# Editing a nanobody against a Corynebacterium polyketide cyclase family protein

The site posed a mixed chemical problem: small nonpolar side chains and exposed backbone lay beside acidic groups, so a binder had to bury surface without stranding polar atoms. The target was a Corynebacterium protein of the polyketide cyclase/dehydrase and lipid transport family, and the binder was a 116-residue nanobody. Nothing was assayed; all structures and effects on binding were model predictions.

Target sequence: METSDSRHISVLSSADVQTIYDLARDLPQLPTWASGLAAGNLRLIDENRVELDSPMGQVLTTFTPRNDLGILDHIVVLPDGQEVLNPFRVVPHFLGSELIFTVRQGGDSEENFAADCQAVQADLERLVALAEGQG

Starting nanobody: EVQLQASGGGLVQAGGSLRLSCAASRSILKNNPTGWYRQAPGKQRELVASITSDGTTKYPDSVKGRFAISRDNAENTVYLQMNSLKPEDTAVYYCNTANNRGRGFWGQGTQVTVSS

Predicted complex (target, then binder):
């Protein structure tokens, strides 16, 4: 059995935790920073759940309920029933806040894993840029 | 950052054919589900072809028999062959692939214009 790796992607922001959290947790706004989503392909199911049309079929994402702990963990359910946990946290930092997103390789190829990590890095940078630009 | 590149669009007369290509800077199209979508002005983006990891293809009735999706793993490229084109096929065409964690990757769109 091949063991999988994890990579913890982190980005610093001058915005405070609450600013980042509120922006990231505004699920209808996910397409503005999360590059894997197009506005026409995402449907809000309820306050915690979104559904994405994809070439593999419908993908359901469920977020941890809103909280004051900076927890943005979410579970992605694939059409075949497989579940993928994406740990995602925003925590205080002396410069403002720090975003931490964990990508787990699972059984994925090195190329797919690397591409996912690069996409997460870019997404977090866009989220931070949006948060820091809020006037 | 991984980018998909959709190309091959252009102006074509009704009844004509075009072949669109979707390429990636990494081998992320190899054996991954991939789809072609189109969006006309003022309309929602719609799926027009998909190919699964095991090679099964699907098409909506509006293009079935006219469009064919294929994947070339050696070239890390996915194609959309469009035959018997109609003016209502006019749209921007996009490719999208998904990995086994459910993350999607989109390409820039390519314009297809079918004149009568």
């Amino acid at each position: 059995m091949e063991t999988s790796d994890s990579r913890h992607i982190s980005v610093l922001s001058s915005a405070d935790v609450q600013t980042i959290y509120d922006l990231a947790r505004d699920l209808p706004q996910l397409p503005t920073w999360a590059s894997g989503l197009a506005a026409g392909n995402l449907r809000l199911i309820d306050e915690n759940r979104v559904e994405l049309d994809s070439p593999m079929g419908q993908v359901l994402t469920t977020f941890t309920p809103r909280n004051d702990l900076g927890i943005l963990d979410h579970i992605v359910v694939l059409p075949d029933g497989q579940e993928v946990l994406n740990p995602f946290r925003v925590v205080p930092h002396f410069l403002g806040s720090e975003l931490i997103f964990t990508v787990r390789q699972g059984g994925d190829s090195e190329e797919n894993f690397a591409a996912d990590c690069q996409a997460v890095q870019a997404d977090l940078e866009r989220l931070v840029a949006l948060a820091e630009g809020q006037g | 950052e991984v980018q998909l590149q959709a190309s091959g669009g252009g102006l074509v007369q009704a009844g004509g054919s075009l072949r669109l290509s979707c390429a990636a800077s990494r081998s992320i199209l190899k054996n991954n589900p991939t789809g072609w979508y189109r969006q006309a002005p003022g309309k929602q983006r719609e799926l027009v072809a998909s190919i699964t990891s095991d090679g099964t293809t699907k098409y909506p009735d509006s293009v079935k028999g006219r469009f064919a999706i294929s994947r070339d793993n050696a070239e890390n490229t996915v194609y959309l062959q469009m035959n018997s084109l109609k003016p209502e096929d006019t749209a921007v065409y996009y490719c999208n692939t998904a990995n086994n964690r459910g993350r999607g990757f989109w390409g820039q769109g390519t314009q297809v214009t079918v004149s009568s």

Numbering is sequential along each chain and follows no antibody scheme. In the starting complex, the binder's CDR1 and CDR3 loops and nearby framework met target loops around G36 and P55 and a helix carrying A115, D116 and A119. Each mutant was made from, and compared with, the parent sequence, meaning the best design up to that point. All edits were to the binder.

## 1. R103L

R103, in CDR3, lay against target D116 and formed a salt bridge with it. With R103L, predicted target binding was greatly diminished, and the complex could not be modelled reliably. Leucine cannot pair with a carboxylate, so the edit probably deprived D116 of an important partner.

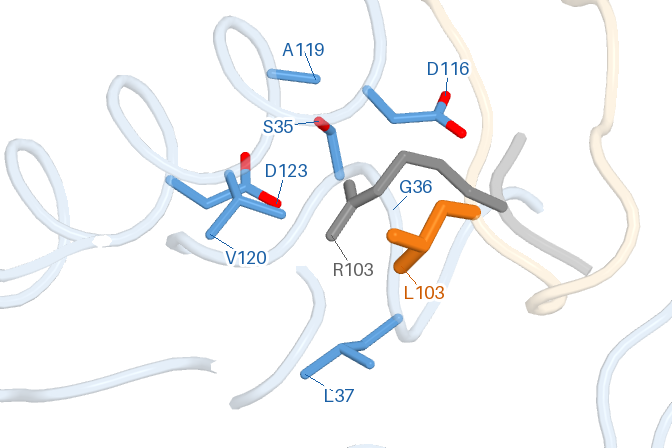
R103L near target D116, A119 and V120, with the old side chain gray, the new one orange and target residues blue. These views use one predicted model apiece and draw its polar contacts as dashes; the description keeps to bonds found in a majority of the models.

## 2. G104R

G104, in CDR3, only grazed target S35 and G36. In predicted binding, G104R made the binder far inferior to the parent sequence. No dependable binding mode emerged. A long, charged side chain may have been hard to accommodate against this loop.

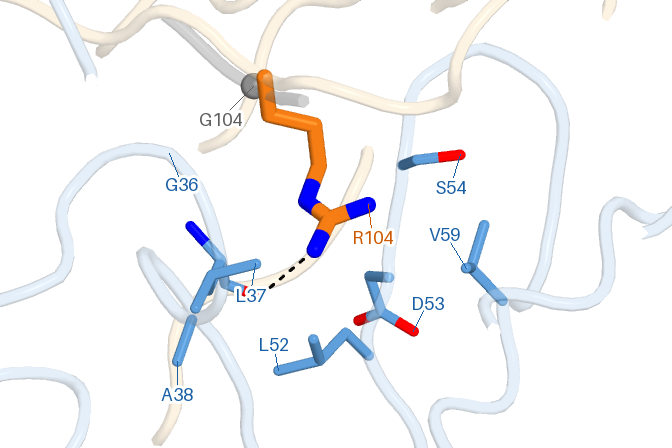
G104R near target G36, L37, D53 and S54.

## 3. N99V/G104R

G104R was combined with a valine at CDR3 position 99, where asparagine had lightly touched target M56, D108 and D116. Relative to the parent sequence, the mutant showed a large loss of predicted affinity. Its placement was uncertain. Because G104R had done the same alone, the result showed only that valine did not rescue it.

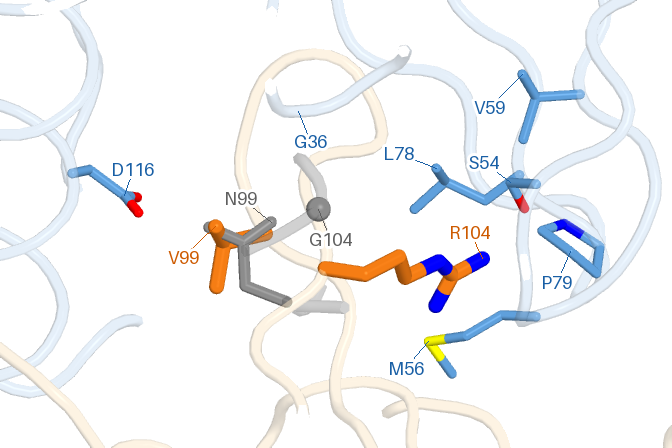
N99V/G104R near target G36, S54, M56 and D116.

## 4. N99D

This edit replaced N99, at the fringe of target D108 and D116, with an acid of similar shape. The prediction marked it as probably a far worse binder. D99 sat close to target D116, and the nanobody shifted, gaining contacts at target S54 and P55 but losing others at V84, A115 and Q118. Repulsion between the carboxylates was the likely cause.

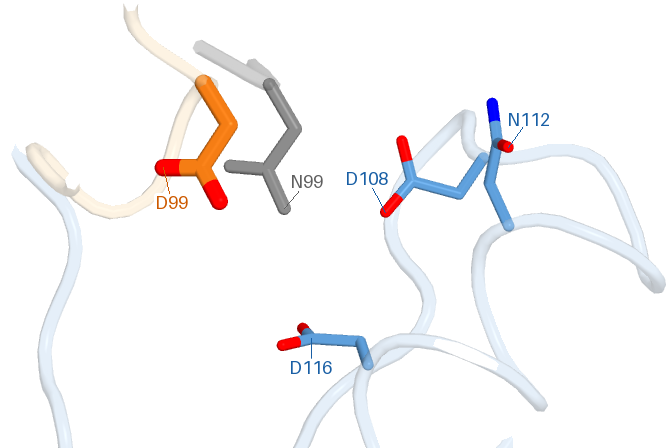
N99D near target D108, N112 and D116.

## 5. P33A

P33, in CDR1, rested on target P55 and M56. With P33A, predicted binding was enhanced, and the mutant became the parent sequence. Alanine kept both contacts, while binder S50 and A98 now also met target P55, and binder R103 hydrogen-bonded to target N86. Removing the rigid ring may have let neighbouring residues settle closer.

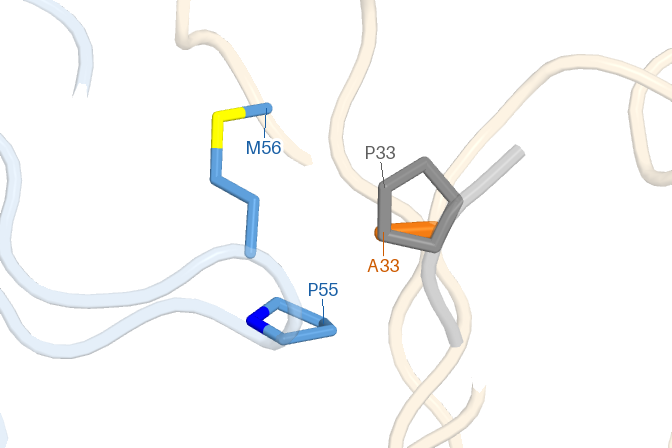
P33A beside target P55 and M56.

## 6. N32R/N96K

N32, in CDR1, hydrogen-bonded to target N112, and N96, in CDR3, lay against target P55. Together, N32R/N96K made the binder far inferior to the parent sequence in predicted binding. R32 formed a salt bridge with target D108, and K96 bonded to the backbone of target S35. However, binder N100 and R101 lost packing on target D108, and R101 also on D116. The new bonds may have come at the expense of CDR3's fit, though neither edit was tested alone.

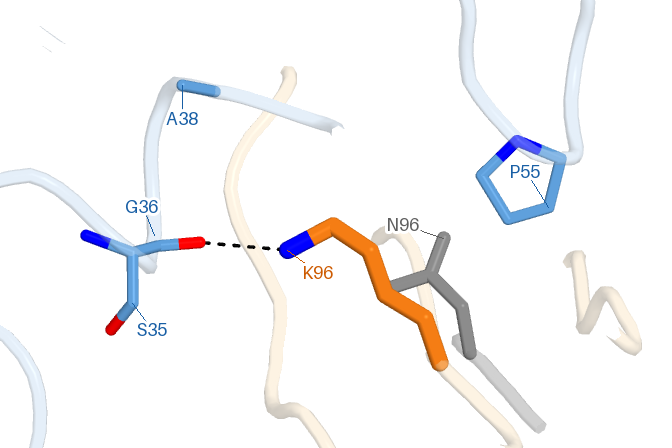
N96K near target S35, G36, A38 and P55.

## 7. A33S

A33S added a hydroxyl to the side chain facing target P55 and M56. The mutant showed essentially no change in predicted affinity, and alanine was retained. Serine made the same contacts, suggesting that small size mattered more here than strict hydrophobicity.

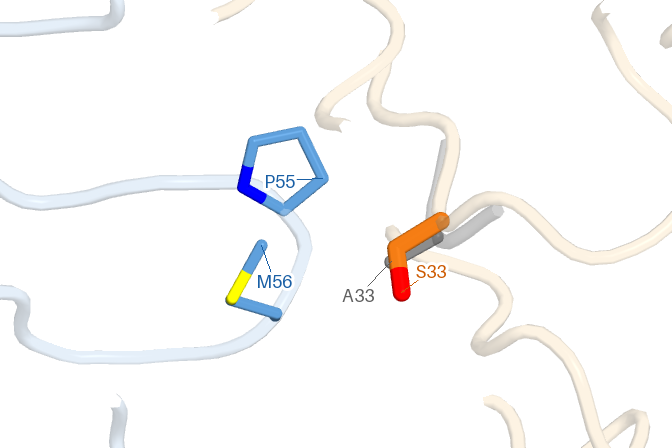
A33S beside target P55 and M56.

## 8. G35T/G102A

G35, in CDR1, brushed target P55, and G102, in CDR3, brushed target V76 and L78. The model rated G35T/G102A as probably a far worse binder and could not place it reliably. Either glycine may have provided necessary clearance or backbone freedom, but their effects could not be separated.

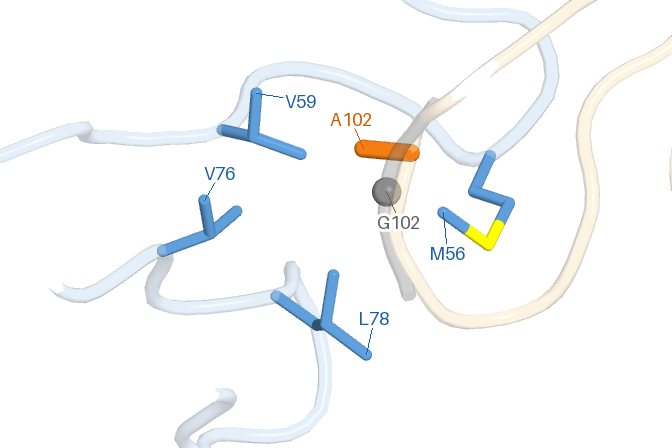
G102A near target M56, V59, V76 and L78.

## 9. A33L/N100Y

A33 contacted target P55 and M56, while N100, in CDR3, lay against target D108. With A33L/N100Y, predicted binding was greatly diminished, and no credible complex resulted. Leucine may have been too large for a position that had accepted proline, alanine and serine, although the tyrosine could equally have been responsible.

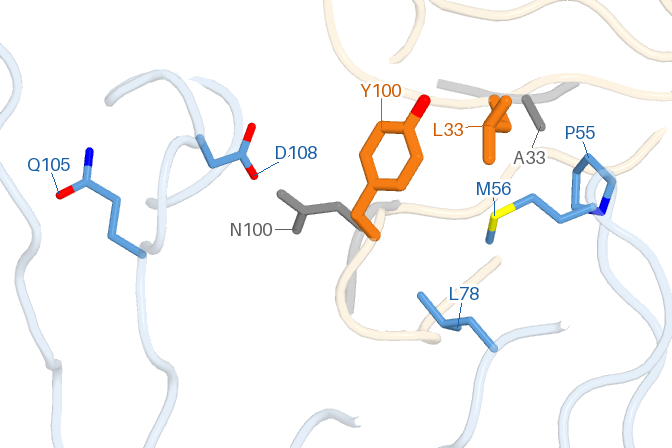
A33L/N100Y near target P55, M56, L78 and D108.

## 10. A98I/G104Q

In CDR3, A98 rested on target P55, and G104 made only marginal contact with target S35 and G36. In predicted binding, A98I/G104Q left the binder on par with the parent sequence, and it was not carried forward.

I98 spread across target S54, P55 and M56, while Q104 met S54 and hydrogen-bonded to the backbone of D53. Binder R103 gained target A119 and a salt bridge with D123, but lost target N86, F101 and V120. These gains and losses may have cancelled.

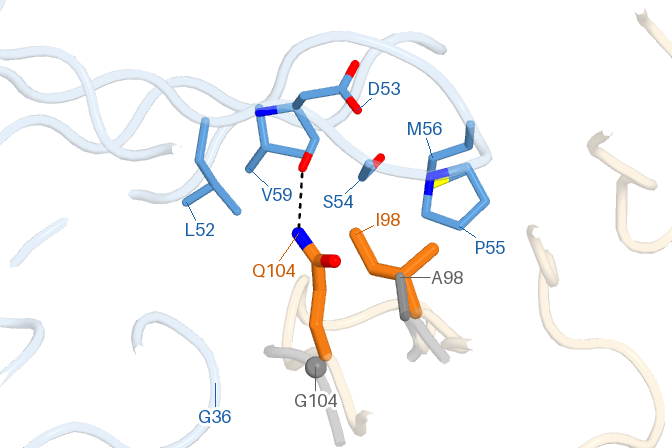
A98I/G104Q near target D53, S54, P55 and M56.

## 11. A98I/G104H

This mutant again enlarged A98 beside target P55, but put histidine in place of G104, next to target S35 and G36. It showed a gain in predicted affinity and became the parent sequence.

I98 again covered target S54, P55 and M56. H104 packed against target G36, L37, A39 and S54, and its backbone hydrogen-bonded to that of G36. Binder framework residue Y37 gained contacts with target A39 and G40 and a hydrogen bond to D53, while binder N32, N96 and N100 each lost an earlier contact.

Only position 104 differed from the previous mutant, so histidine was favored over glutamine in this setting. Its compact, flat ring probably fitted the target's small loop residues better. The separate contribution of A98I remained unknown.

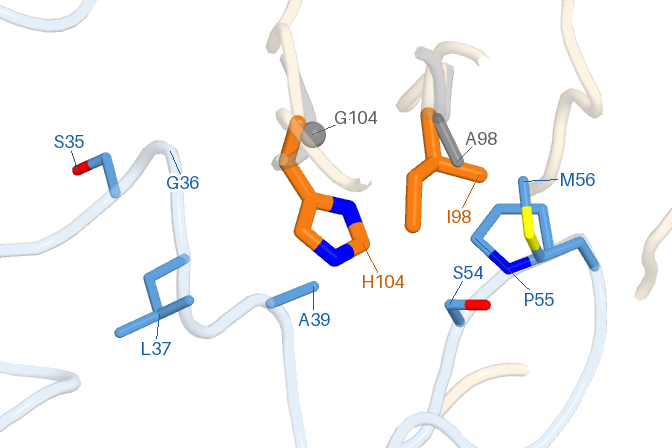
A98I/G104H near target G36, L37, A39, S54, P55 and M56.

## 12. G102R

G102 now lay just within reach of target G36 and L78. G102R was predicted to be a far worse binder, with no trustworthy docked structure. This single edit suggested that the position lacked room for a large cation or needed glycine's backbone flexibility.

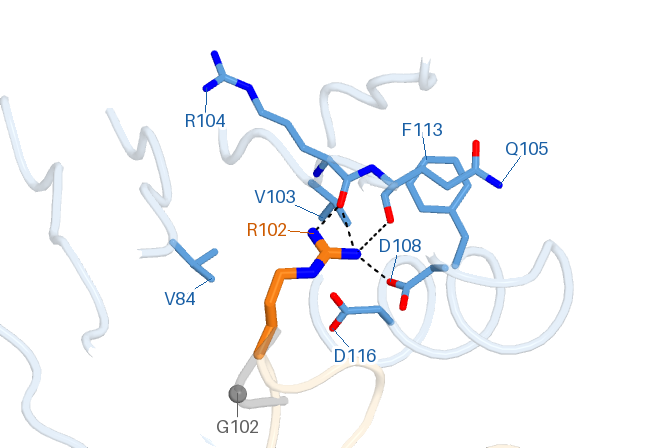
G102R near target V84, D108, F113 and D116.

## 13. I98K

I98 covered target S54, P55 and M56. With I98K, predicted binding was greatly diminished, and the binding mode was unresolved. Lysine probably placed a charge against a largely nonpolar patch that had accepted both alanine and isoleucine.

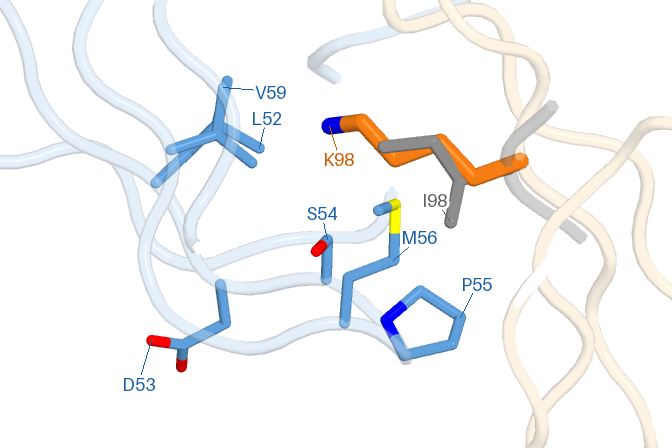
I98K near target S54, P55 and M56.

## 14. F105Y

F105, in CDR3, sat against A115 on the target helix. In predicted binding, F105Y made the binder inferior to the parent sequence. Tyrosine hydrogen-bonded to target D116, and a few contacts appeared elsewhere, but binder Y37 lost target A39 and G40, and binder R103 lost target G36. The new bond apparently did not repay the loss of packing along that loop.

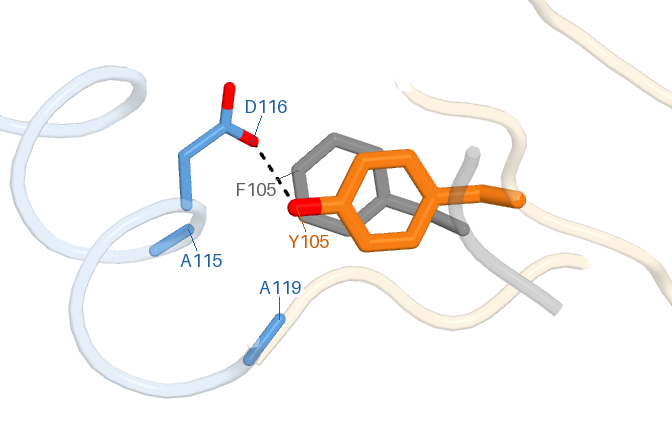
F105Y beside target A115, D116 and A119.

## 15. R103S

In the parent sequence, R103 packed against target G36, D116, A119 and V120 and formed a salt bridge with D116. The binder carrying R103S showed a large loss of predicted affinity. Serine scarcely reached G36 and D116, and binder H104 lost target L37. Binder R101 took up a salt bridge with D116, but this did not compensate. Taken with R103L, the result suggested that position 103 needed arginine's reach as well as its charge.

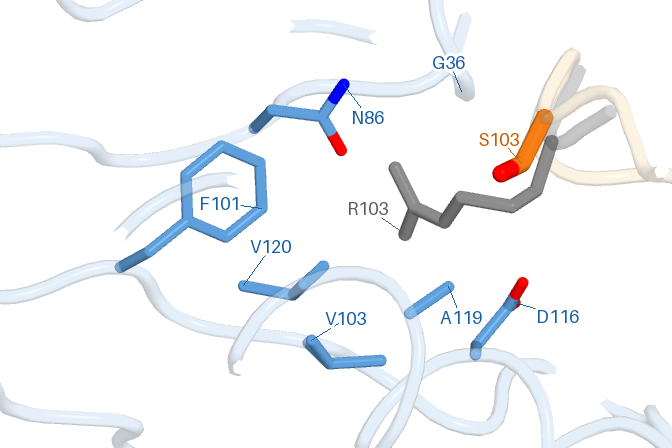
R103S near target G36, D116, A119 and V120.

## 16. N100R

N100 hydrogen-bonded through its backbone to target Q82. The model rated N100R as probably a neutral change, and asparagine was retained. Arginine only skimmed target L78 and Q82, while binder V2 picked up a contact with target A115. The side chain at position 100 appeared to contribute little.

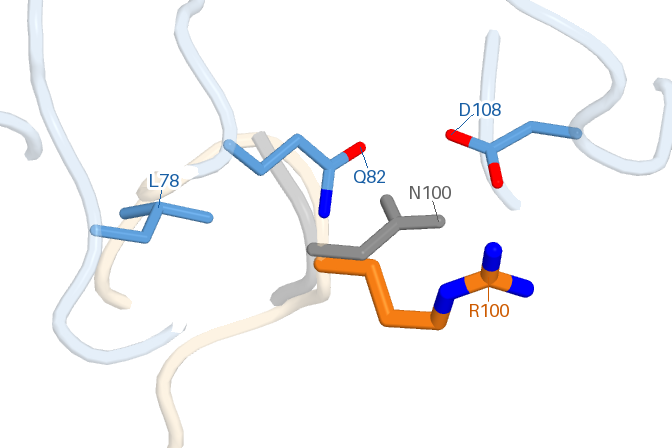
N100R near target L78, Q82 and D108.

## 17. I98R

Arginine replaced the isoleucine lying across target S54, P55 and M56. Predicted binding was greatly diminished, and the model gave no reliable complex. As with lysine, a long cationic side chain seemed unsuited to this patch.

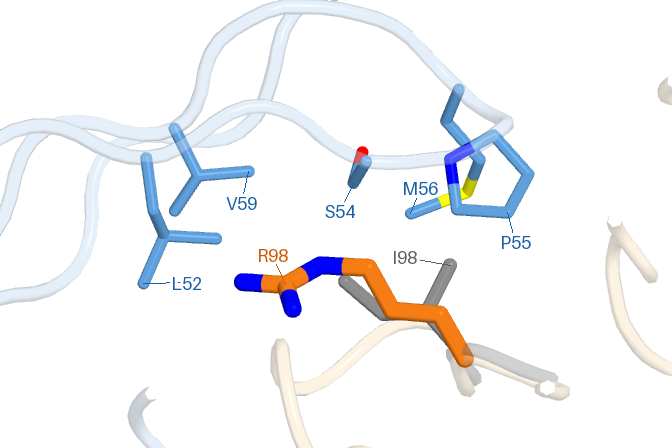
I98R near target S54, P55 and M56.

## 18. N100R/G102K

N100 made its backbone bond to target Q82, and G102 lightly touched target G36 and L78. In predicted binding, N100R/G102K made the binder far inferior to the parent sequence, and its position on the target was uncertain. Since N100R alone had been neutral, G102K was the likelier cause, in agreement with G102R.

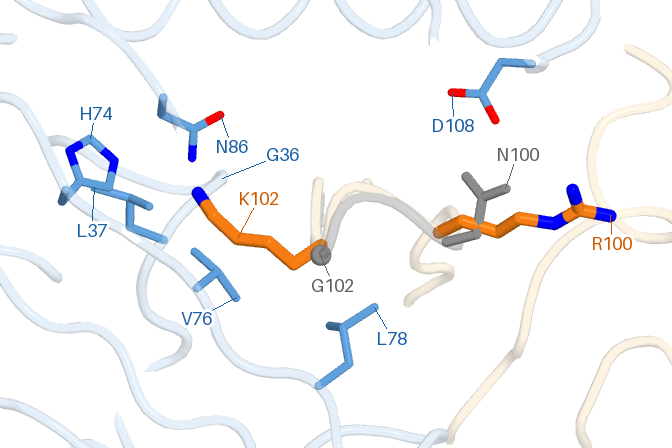
N100R/G102K near target G36, L37, L78 and D108.

## The final design and what the target favored

The best design was mutant 11, which carried P33A/A98I/G104H. Its predicted binding was far better than that of the starting nanobody, and its interface was modelled with confidence.

Final nanobody: EVQLQASGGGLVQAGGSLRLSCAASRSILKNNATGWYRQAPGKQRELVASITSDGTTKYPDSVKGRFAISRDNAENTVYLQMNSLKPEDTAVYYCNTINNRGRHFWGQGTQVTVSS

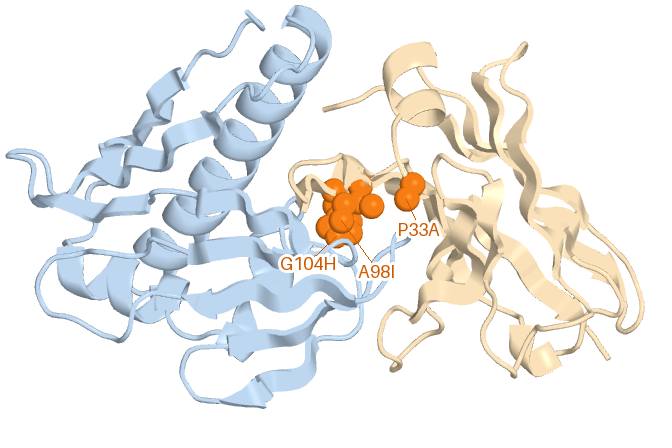
The final complex, with the target pale blue, the binder pale orange and side chains that differ from the start as orange spheres.

The predictions favored close, uncharged packing on the target's S54–M56 loop: alanine or serine at binder position 33 and a nonpolar residue such as isoleucine at 98, supported by Y37 and S50. Against target G36–A39, they favored histidine at 104, tested together with I98, with binder W106 packed alongside. At the target helix, they favored arginine at 103 to pair with D116 and reach A119 and V120, neutral asparagine at 99 to hydrogen-bond to D116, and phenylalanine at 105 against A115. Position 100 tolerated arginine without benefit, while every mutant that replaced G102 was predicted to bind far worse.

The predictions disfavored an acid at 99, lysine or arginine at 98 or 102, arginine at 104, tyrosine at 105, and leucine or serine at 103. Despite the acidic residues at this site, added positive charge never improved predicted binding, and new polar bonds did not help when existing packing was lost.